Q: The target is a Populus protein with a ribosomal eL8/eL30/eS12/Gadd45 domain: MVTAKKTKKTHESINNRLALVMKSGKYTLGYKTVLKSLRSSKGKLILLSNNCPPLRKSEIEYYAMLAKVGVHHYNGNNVDLGTACGKYFRVSCLSIVDAGDSDIIKTVPGDH

The starting minibinder has 71 residues: SPAWAKLSPEYKKLLRKAKRKFDKLAKEYGLSEKAKRGFDRTMQLFAKEGDEYAKELEEFMKDVKEIVENQ

A model of the two together, with the target as the first chain:
Amino acid sequence: MVTAKKTKKTHESINNRLALVMKSGKYTLGYKTVLKSLRSSKGKLILLSNNCPPLRKSEIEYYAMLAKVGVHHYNGNNVDLGTACGKYFRVSCLSIVDAGDSDIIKTVPGDH
Amino acid sequence: SPAWAKLSPEYKKLLRKAKRKFDKLAKEYGLSEKAKRGFDRTMQLFAKEGDEYAKELEEFMKDVKEIVENQ
């Protein structure tokens, strides 16, 4: 029970942590701006939807690895991720530049 | 492979050119074996996607170089 609560709270908390980034932090949405954030060393954590096209996913993962930035594979599709960001459009990838009041960078592991 | 055989000579040339450019970059900056394997995997995906991705391949190489040089 405790382990299940902790795991479930962590999964629910990613959407809350994202919402707090959207309210208090700095971010960019979409492939081209995520790439720009990695080229300029501004991105701190990358999130990818589970239906990001394989080539694009591979490119972003590769750029992030070179820049030593973690990538989190969001447990939802681009509709779910867009909704979690408070947007009316689909989001396949996003970059967190400044977490603001959110602890998302500290608590959400990124593959590296 | 079947994917490779279907590619135009021009696209094959771009893929080989990208690999040569990467190899020089990797040697110059001492990129890890993980970085080399990841590049090869991404090249396989470009080959699978086909000729219409030639422009994106060129942009990928430009971006890889820029990120490596900014580290």
């Amino acid at each position: 029970m405790v382990t299940a609560k902790k795991t479930k709270k962590t999964h629910e908390s990613i959407n809350n942590r994202l919402a707090l980034v959207m309210k208090s932090g700095k971010y960019t949405l979409g492939y081209k701006t995520v790439l720009k954030s990695l080229r300029s060393s501004k991105g701190k954590l990358i999130l990818l939807s589970n239906n990001c096209p394989p080539l694009r996913k591979s490119e972003i993962e590769y750029y992030a690895m070179l820049a030593k930035v973690g990538v989190h594979h969001y447990n939802g599709n681009n509709v779910d991720l867009g909704t979690a960001c408070g947007k009316y459009f689909r989001v396949s990838c996003l970059s967190i530049v400044d977490a603001g009041d959110s602890d998302i960078i500290k608590t959400v592991p990124g593959d590296h | 492979s079947p994917a490779w055989a279907k590619l135009s000579p021009e696209y094959k040339k771009l893929l080989r050119k990208a690999k040569r450019k990467f190899d020089k970059l990797a040697k110059e900056y001492g990129l890890s074996e993980k970085a080399k394997r990841g590049f090869d995997r991404t090249m396989q995906l470009f080959a699978k996607e086909g000729d219409e991705y030639a422009k994106e391949l060129e942009e990928f190489m430009k971006d890889v170089k820029e990120i490596v040089e900014n580290q």

Where do they meet?

A: The binder's second and third helices lie against a mostly helical site. The target offers a hydrophobic strip of Leu55, Tyr62, Tyr63, Met65 and Leu66, with charges at Arg39 and Glu59. Every structure and binding effect described here is predicted by computation, not measured.

Q: Binder Phe46, in helix 2, rests against target Leu55 and Glu59. What does F46Y do?

A: Predicted affinity decreases, so Phe46 stays. Tyrosine keeps both contacts and hydrogen-bonds to Glu59, but that bond may not repay the cost of stripping water from the two polar groups.

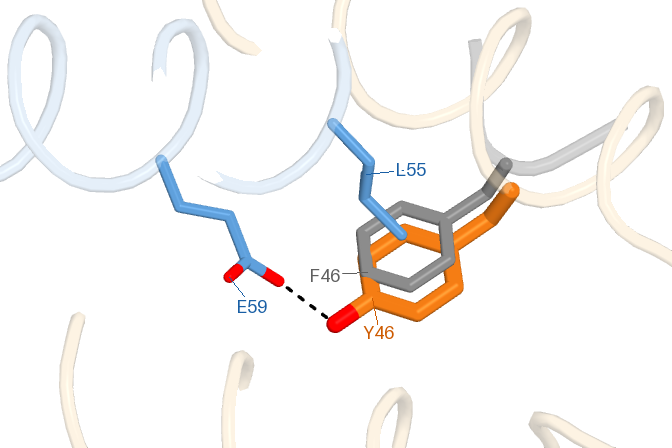
F46Y, with the old side chain gray, the new one orange, and target Leu55 and Glu59 blue. The close-ups each come from a single predicted structure, whose polar contacts are dashed; some don't hold up in repeat predictions, and the text doesn't count them.

Q: Binder Glu56, in helix 3, touches a like charge, target Glu59. What about E56H?

A: Predicted affinity holds level, and the swap is dropped. Histidine replaces the repulsion with a hydrogen bond to Glu59, so the repulsion probably costs little.

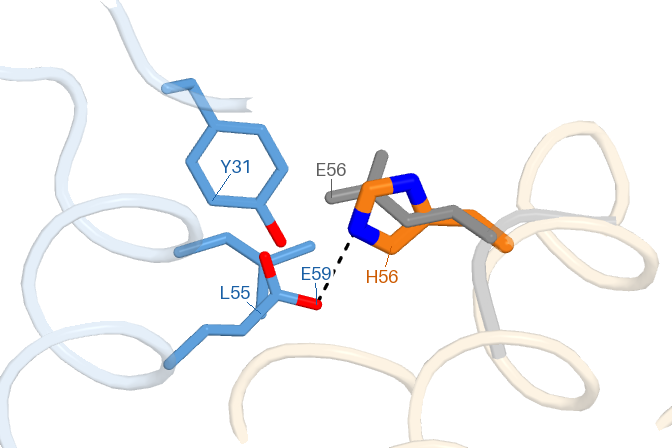
E56H beside target Tyr31, Leu55 and Glu59.

Q: Lys21, in the binder's first helix, has no lasting contact with the target. How does K21D fare?

A: This variant is expected to be a stronger binder and becomes the working design. Aspartate makes no lasting contact either, so the contacts leave the gain unexplained. The shift in overall charge might contribute.

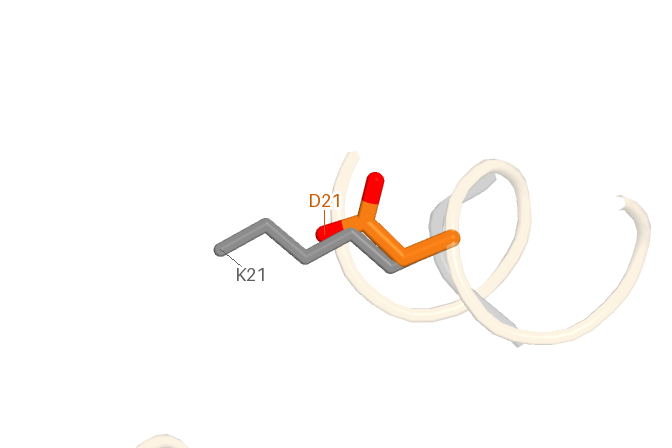
K21D, with no target residue near enough to draw.

Q: Binder Gly38, in helix 2, just grazes target Tyr62. What happens with G38N?

A: A weaker binder is expected, so glycine remains. Asparagine presses against target Tyr62 and Met65, perhaps crowding a polar amide into a tight hydrophobic space.

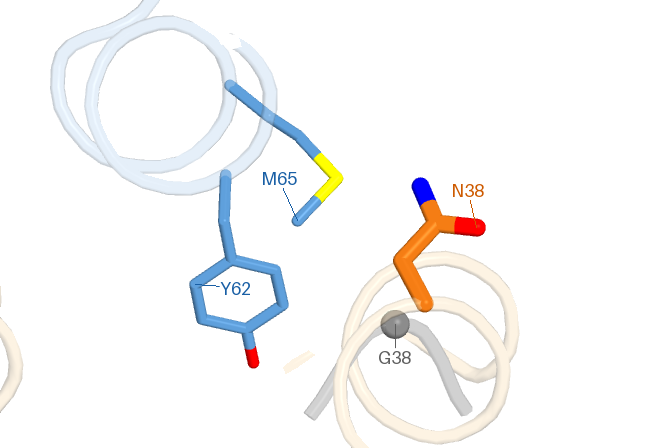
G38N near target Tyr62 and Met65.

Q: Binder Asp63, in helix 3, touches target Leu35 and Tyr63 and forms a salt bridge with Arg39. And D63N?

A: Predicted affinity increases, and the swap joins the working design. Asparagine keeps the packing and hydrogen-bonds to Arg39 and Tyr63, while binder Glu56 gains a salt bridge to target Arg56. A neutral amide may tolerate partial burial better than a charge does.

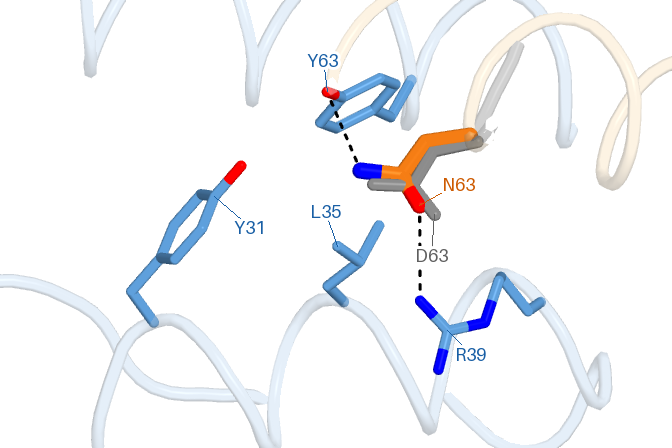
D63N among target Tyr31, Leu35, Arg39 and Tyr63.

Q: Binder Ala35, in helix 2, touches target Met65 and makes a backbone hydrogen bond to Tyr62. Binder Tyr53, in a loop, meets target Leu55. What do A35E and Y53E do together?

A: They raise predicted affinity, and both are carried forward. The old contacts persist, and Glu35 adds packing against target Leu66 and a salt bridge to Lys68. That could explain the gain, but neither swap is tested alone.

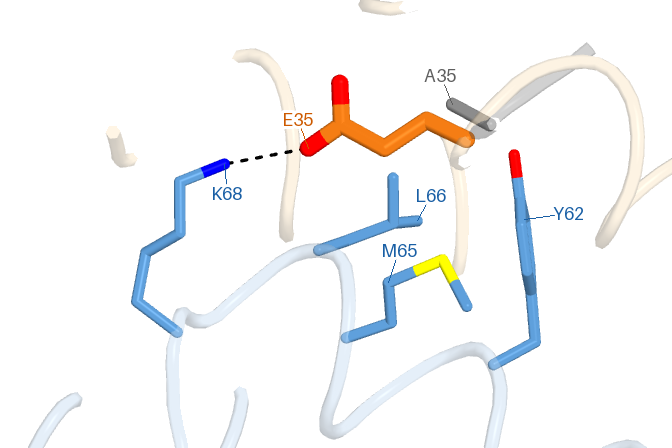
A35E with target Tyr62, Met65, Leu66 and Lys68.

Q: Binder Phe60, in helix 3, sits against target Glu59, Tyr62 and Tyr63. What comes of F60Y?

A: Expected binding is much the same, so Phe60 stays. Tyrosine has the same partners, suggesting that the ring does the work.

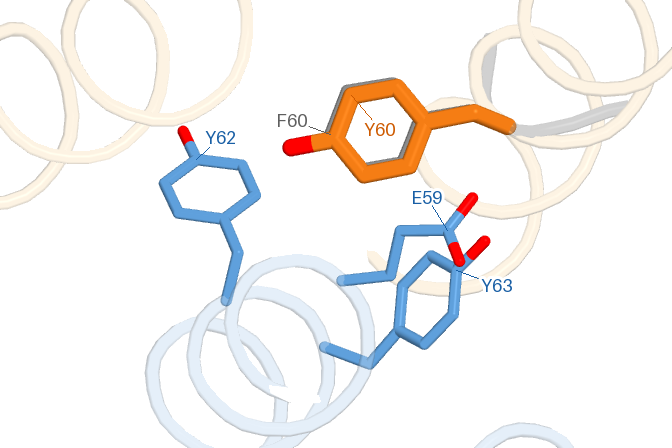
F60Y against target Glu59, Tyr62 and Tyr63.

Q: Binder Leu45, in helix 2, contacts target Leu55. What about L45I?

A: Predicted affinity decreases sharply, and leucine is retained. The binder shifts on the target, leaving Ile45 only brushing target Leu35, and binder Asn70 loses a hydrogen bond to the backbone of target Arg39. Isoleucine branches closer to the backbone, which may suit this helix and its packing poorly.

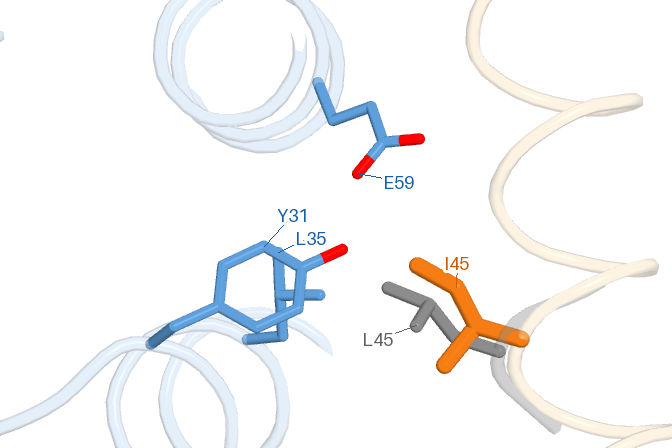
L45I, with the old binder laid onto the new pose, near target Tyr31, Leu35 and Glu59.

Q: Binder Asn70 makes that bond from helix 3, while Glu53 touches target Leu55. How do E53F and N70Y fare together?

A: Predicted affinity barely moves, and neither is kept. Phe53 still meets Leu55, while Tyr70 trades the hydrogen bond for contact with target Ser40 and Ser41, possibly an even exchange.

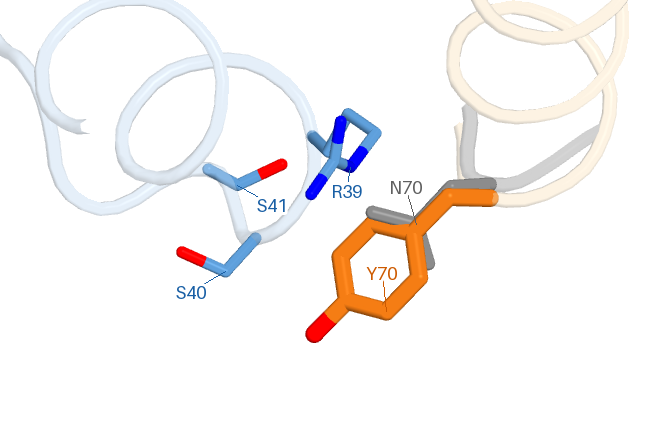
N70Y beside target Arg39, Ser40 and Ser41.

Q: Binder Phe46 meets target Leu55 and Glu59, and Val68, in helix 3, meets target Leu66. What of F46I with V68M?

A: The variant is expected to bind about equally well and is set aside. Ile46 scarcely reaches its partners, while Met68 keeps Leu66. Binder Leu31 and Thr42 gain packing, perhaps offsetting contacts lost by binder Glu53 and Val64.

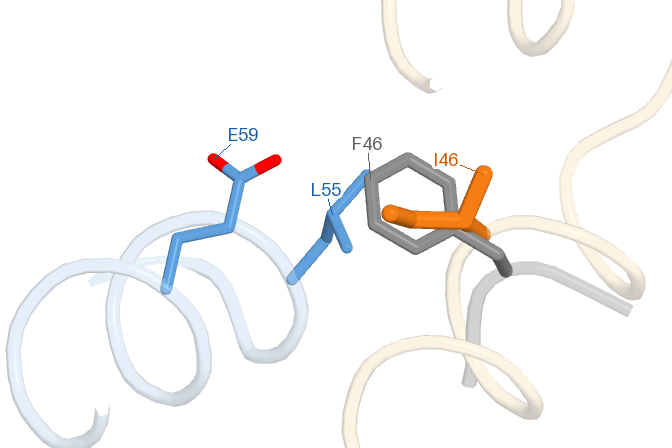
F46I near target Leu55 and Glu59.

Q: And F46V alone, at that same Leu55 and Glu59 contact?

A: Predicted affinity is similar, so Phe46 remains. Valine touches both partners. Among other adjustments, binder Thr42 loses its hydrogen bond to target Ser58 but settles against Glu59 and Tyr62. The interface seems able to accommodate a smaller nonpolar residue here.

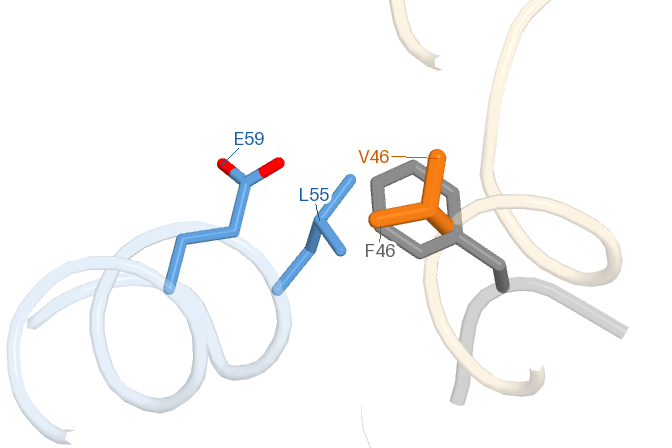
F46V with target Leu55 and Glu59.

Q: Binder Leu31, in a loop, skims target Tyr62 and Leu66. Binder Glu35 contacts those two and Met65, and pairs with target Lys68. What do L31F and E35Q do?

A: They leave expected binding about where it is, and neither is adopted. Phe31 leans on Leu66, and Gln35 keeps everything but the salt bridge. Either that bridge matters little or the new ring compensates.

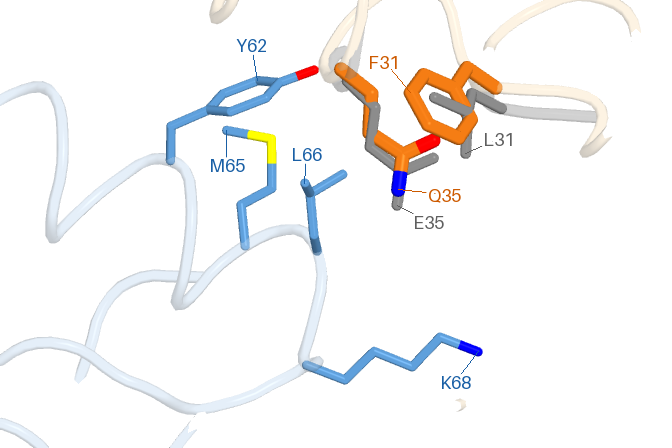
E35Q and L31F with target Tyr62, Met65, Leu66 and Lys68.

Q: Binder Thr42, in helix 2, hydrogen-bonds to target Ser58. Ile67, in helix 3, touches target Arg39, Tyr63, Leu66 and Ala67. What about T42I plus I67F?

A: No real change in affinity is predicted, so both are dropped. Ile42 exchanges the bond for packing against target Ser58 and Tyr62, and Phe67 additionally reaches target Leu38. Contacts lost by binder Phe46, Glu49 and Asn63 may cancel any benefit.

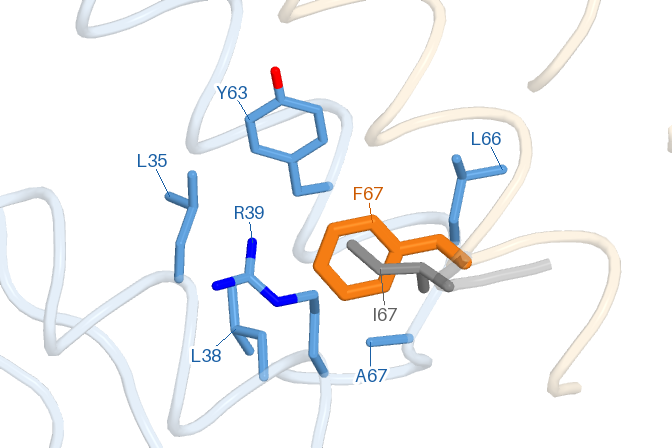
I67F among target Leu35, Leu38, Arg39, Tyr63, Leu66 and Ala67.

Q: How does E53N fare, where the binder's loop touches target Leu55?

A: Predicted affinity stays level, and Glu53 remains. Asparagine also touches Leu55, as does every residue tried here, so that contact appears undemanding.

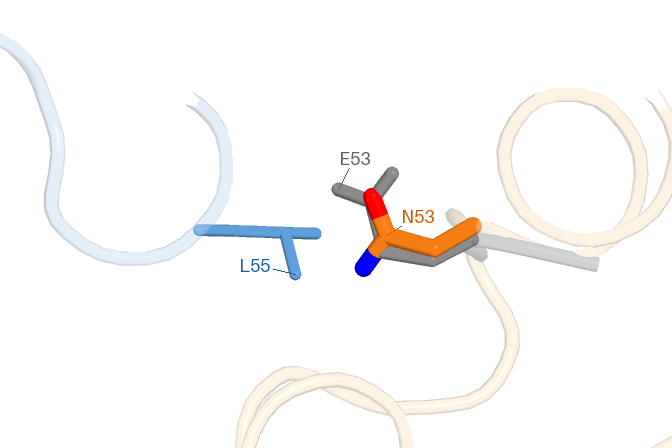
E53N next to target Leu55.

Q: What does N70T do, given binder Asn70's bond to the backbone of target Arg39?

A: A comparable binder is expected, and Asn70 stays. Threonine only brushes Arg39, suggesting that the hydrogen bond is dispensable.

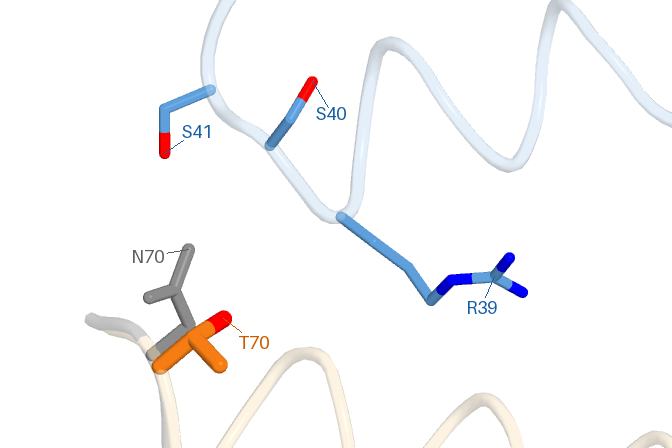
N70T near target Arg39, Ser40 and Ser41.

Q: Binder Phe39, in helix 2, lies against target Tyr62. And F39Y?

A: Predicted affinity is essentially unchanged, so the swap is left out. Tyrosine preserves the contact, probably through its ring, although binder Asn70 loses its hydrogen bond.

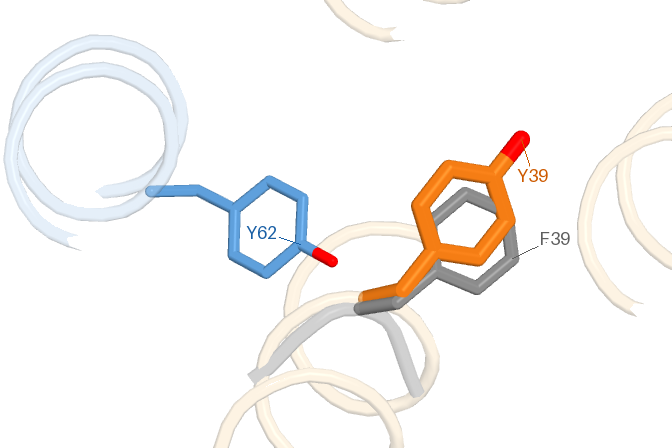
F39Y against target Tyr62.

Q: Binder Glu66, in helix 3, touches target Arg39 and forms a salt bridge with it. What follows from E66A?

A: Expected binding hardly differs, and Glu66 is retained. Alanine makes only glancing contact with Arg39, so the bridge seems worth little, perhaps because water competes for both charges.

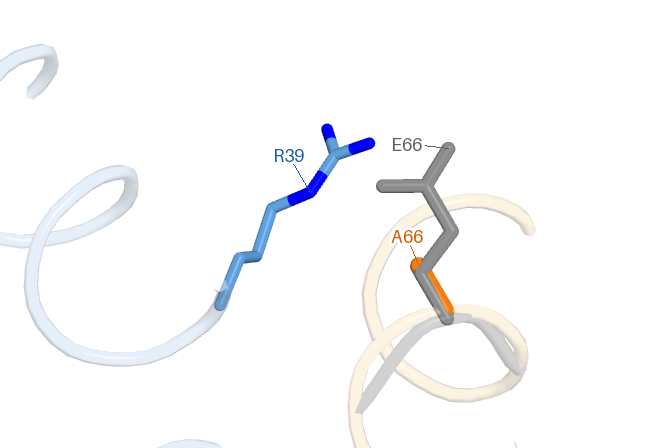
E66A beside target Arg39.

Q: Binder Lys34, in helix 2, rests on target Met65. What about K34F?

A: Predicted affinity holds steady, and lysine stays. Phenylalanine also rests on Met65, apparently offering no more than lysine's hydrocarbon stem.

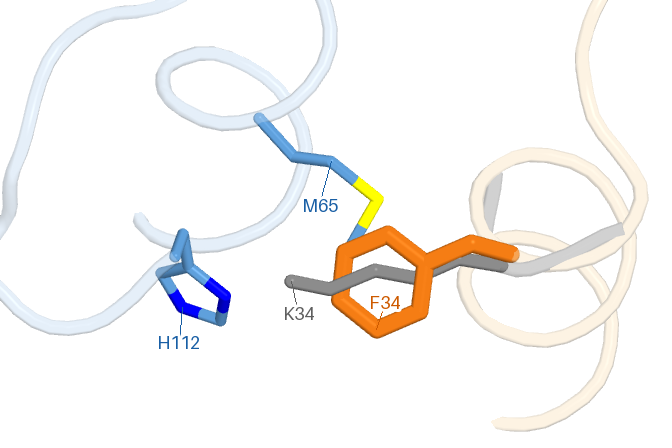
K34F near target Met65 and His112.

Q: Gln71, at the binder's tip, lightly touches target Ser41, Leu66 and Ala67. What does Q71A do?

A: It makes little difference to predicted affinity and is not kept. Alanine grazes only Leu66, and binder Asn70 loses its hydrogen bond. This end appears peripheral to the interface.

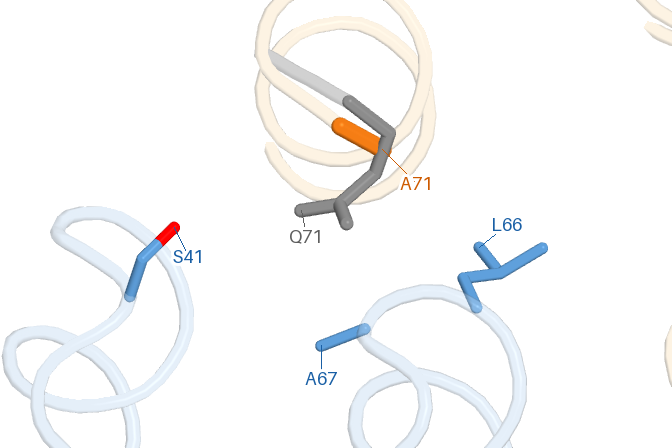
Q71A with target Ser41, Leu66 and Ala67.

Q: Which design comes out best overall?

A: The working design with K21D, A35E, Y53E and D63N, which is expected to be a far stronger binder than the start and has a confidently predicted interface. Its sequence is: SPAWAKLSPEYKKLLRKAKRDFDKLAKEYGLSEKEKRGFDRTMQLFAKEGDEEAKELEEFMKNVKEIVENQ

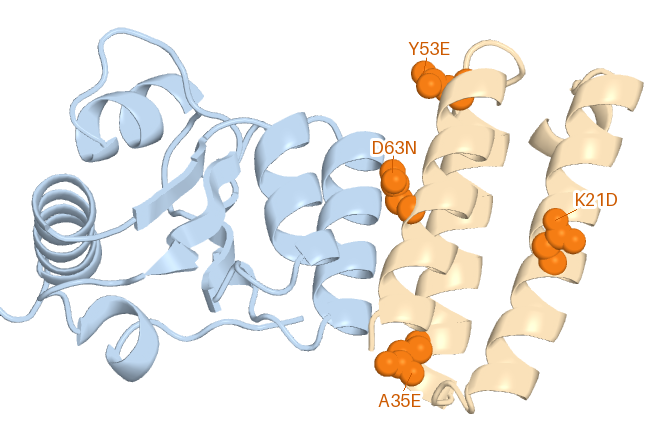
The final complex, with the target pale blue, the binder pale orange, and side chains that differ from the start as orange spheres.

Q: What does this target want from a binder?

A: The predictions favor a nonpolar face on helices 2 and 3. Binder Leu45 and Phe46 cover target Leu55, while binder Phe39, Phe60, Val64, Ile67 and Val68 cover the patch formed by target Tyr62, Tyr63 and Leu66. Position 46 also accepts the smaller valine.

Around that face, they favor neutral asparagine at binder position 63 and glutamates at 35 and 53, taken as a pair. Away from the interface, they prefer aspartate to lysine at 21.

They argue against isoleucine at 45 above all, and also against asparagine at 38 and tyrosine at 46. Bulkier side chains at the edges bring no clear predicted gain, and the polar bonds from binder positions 66 and 70 each appear optional.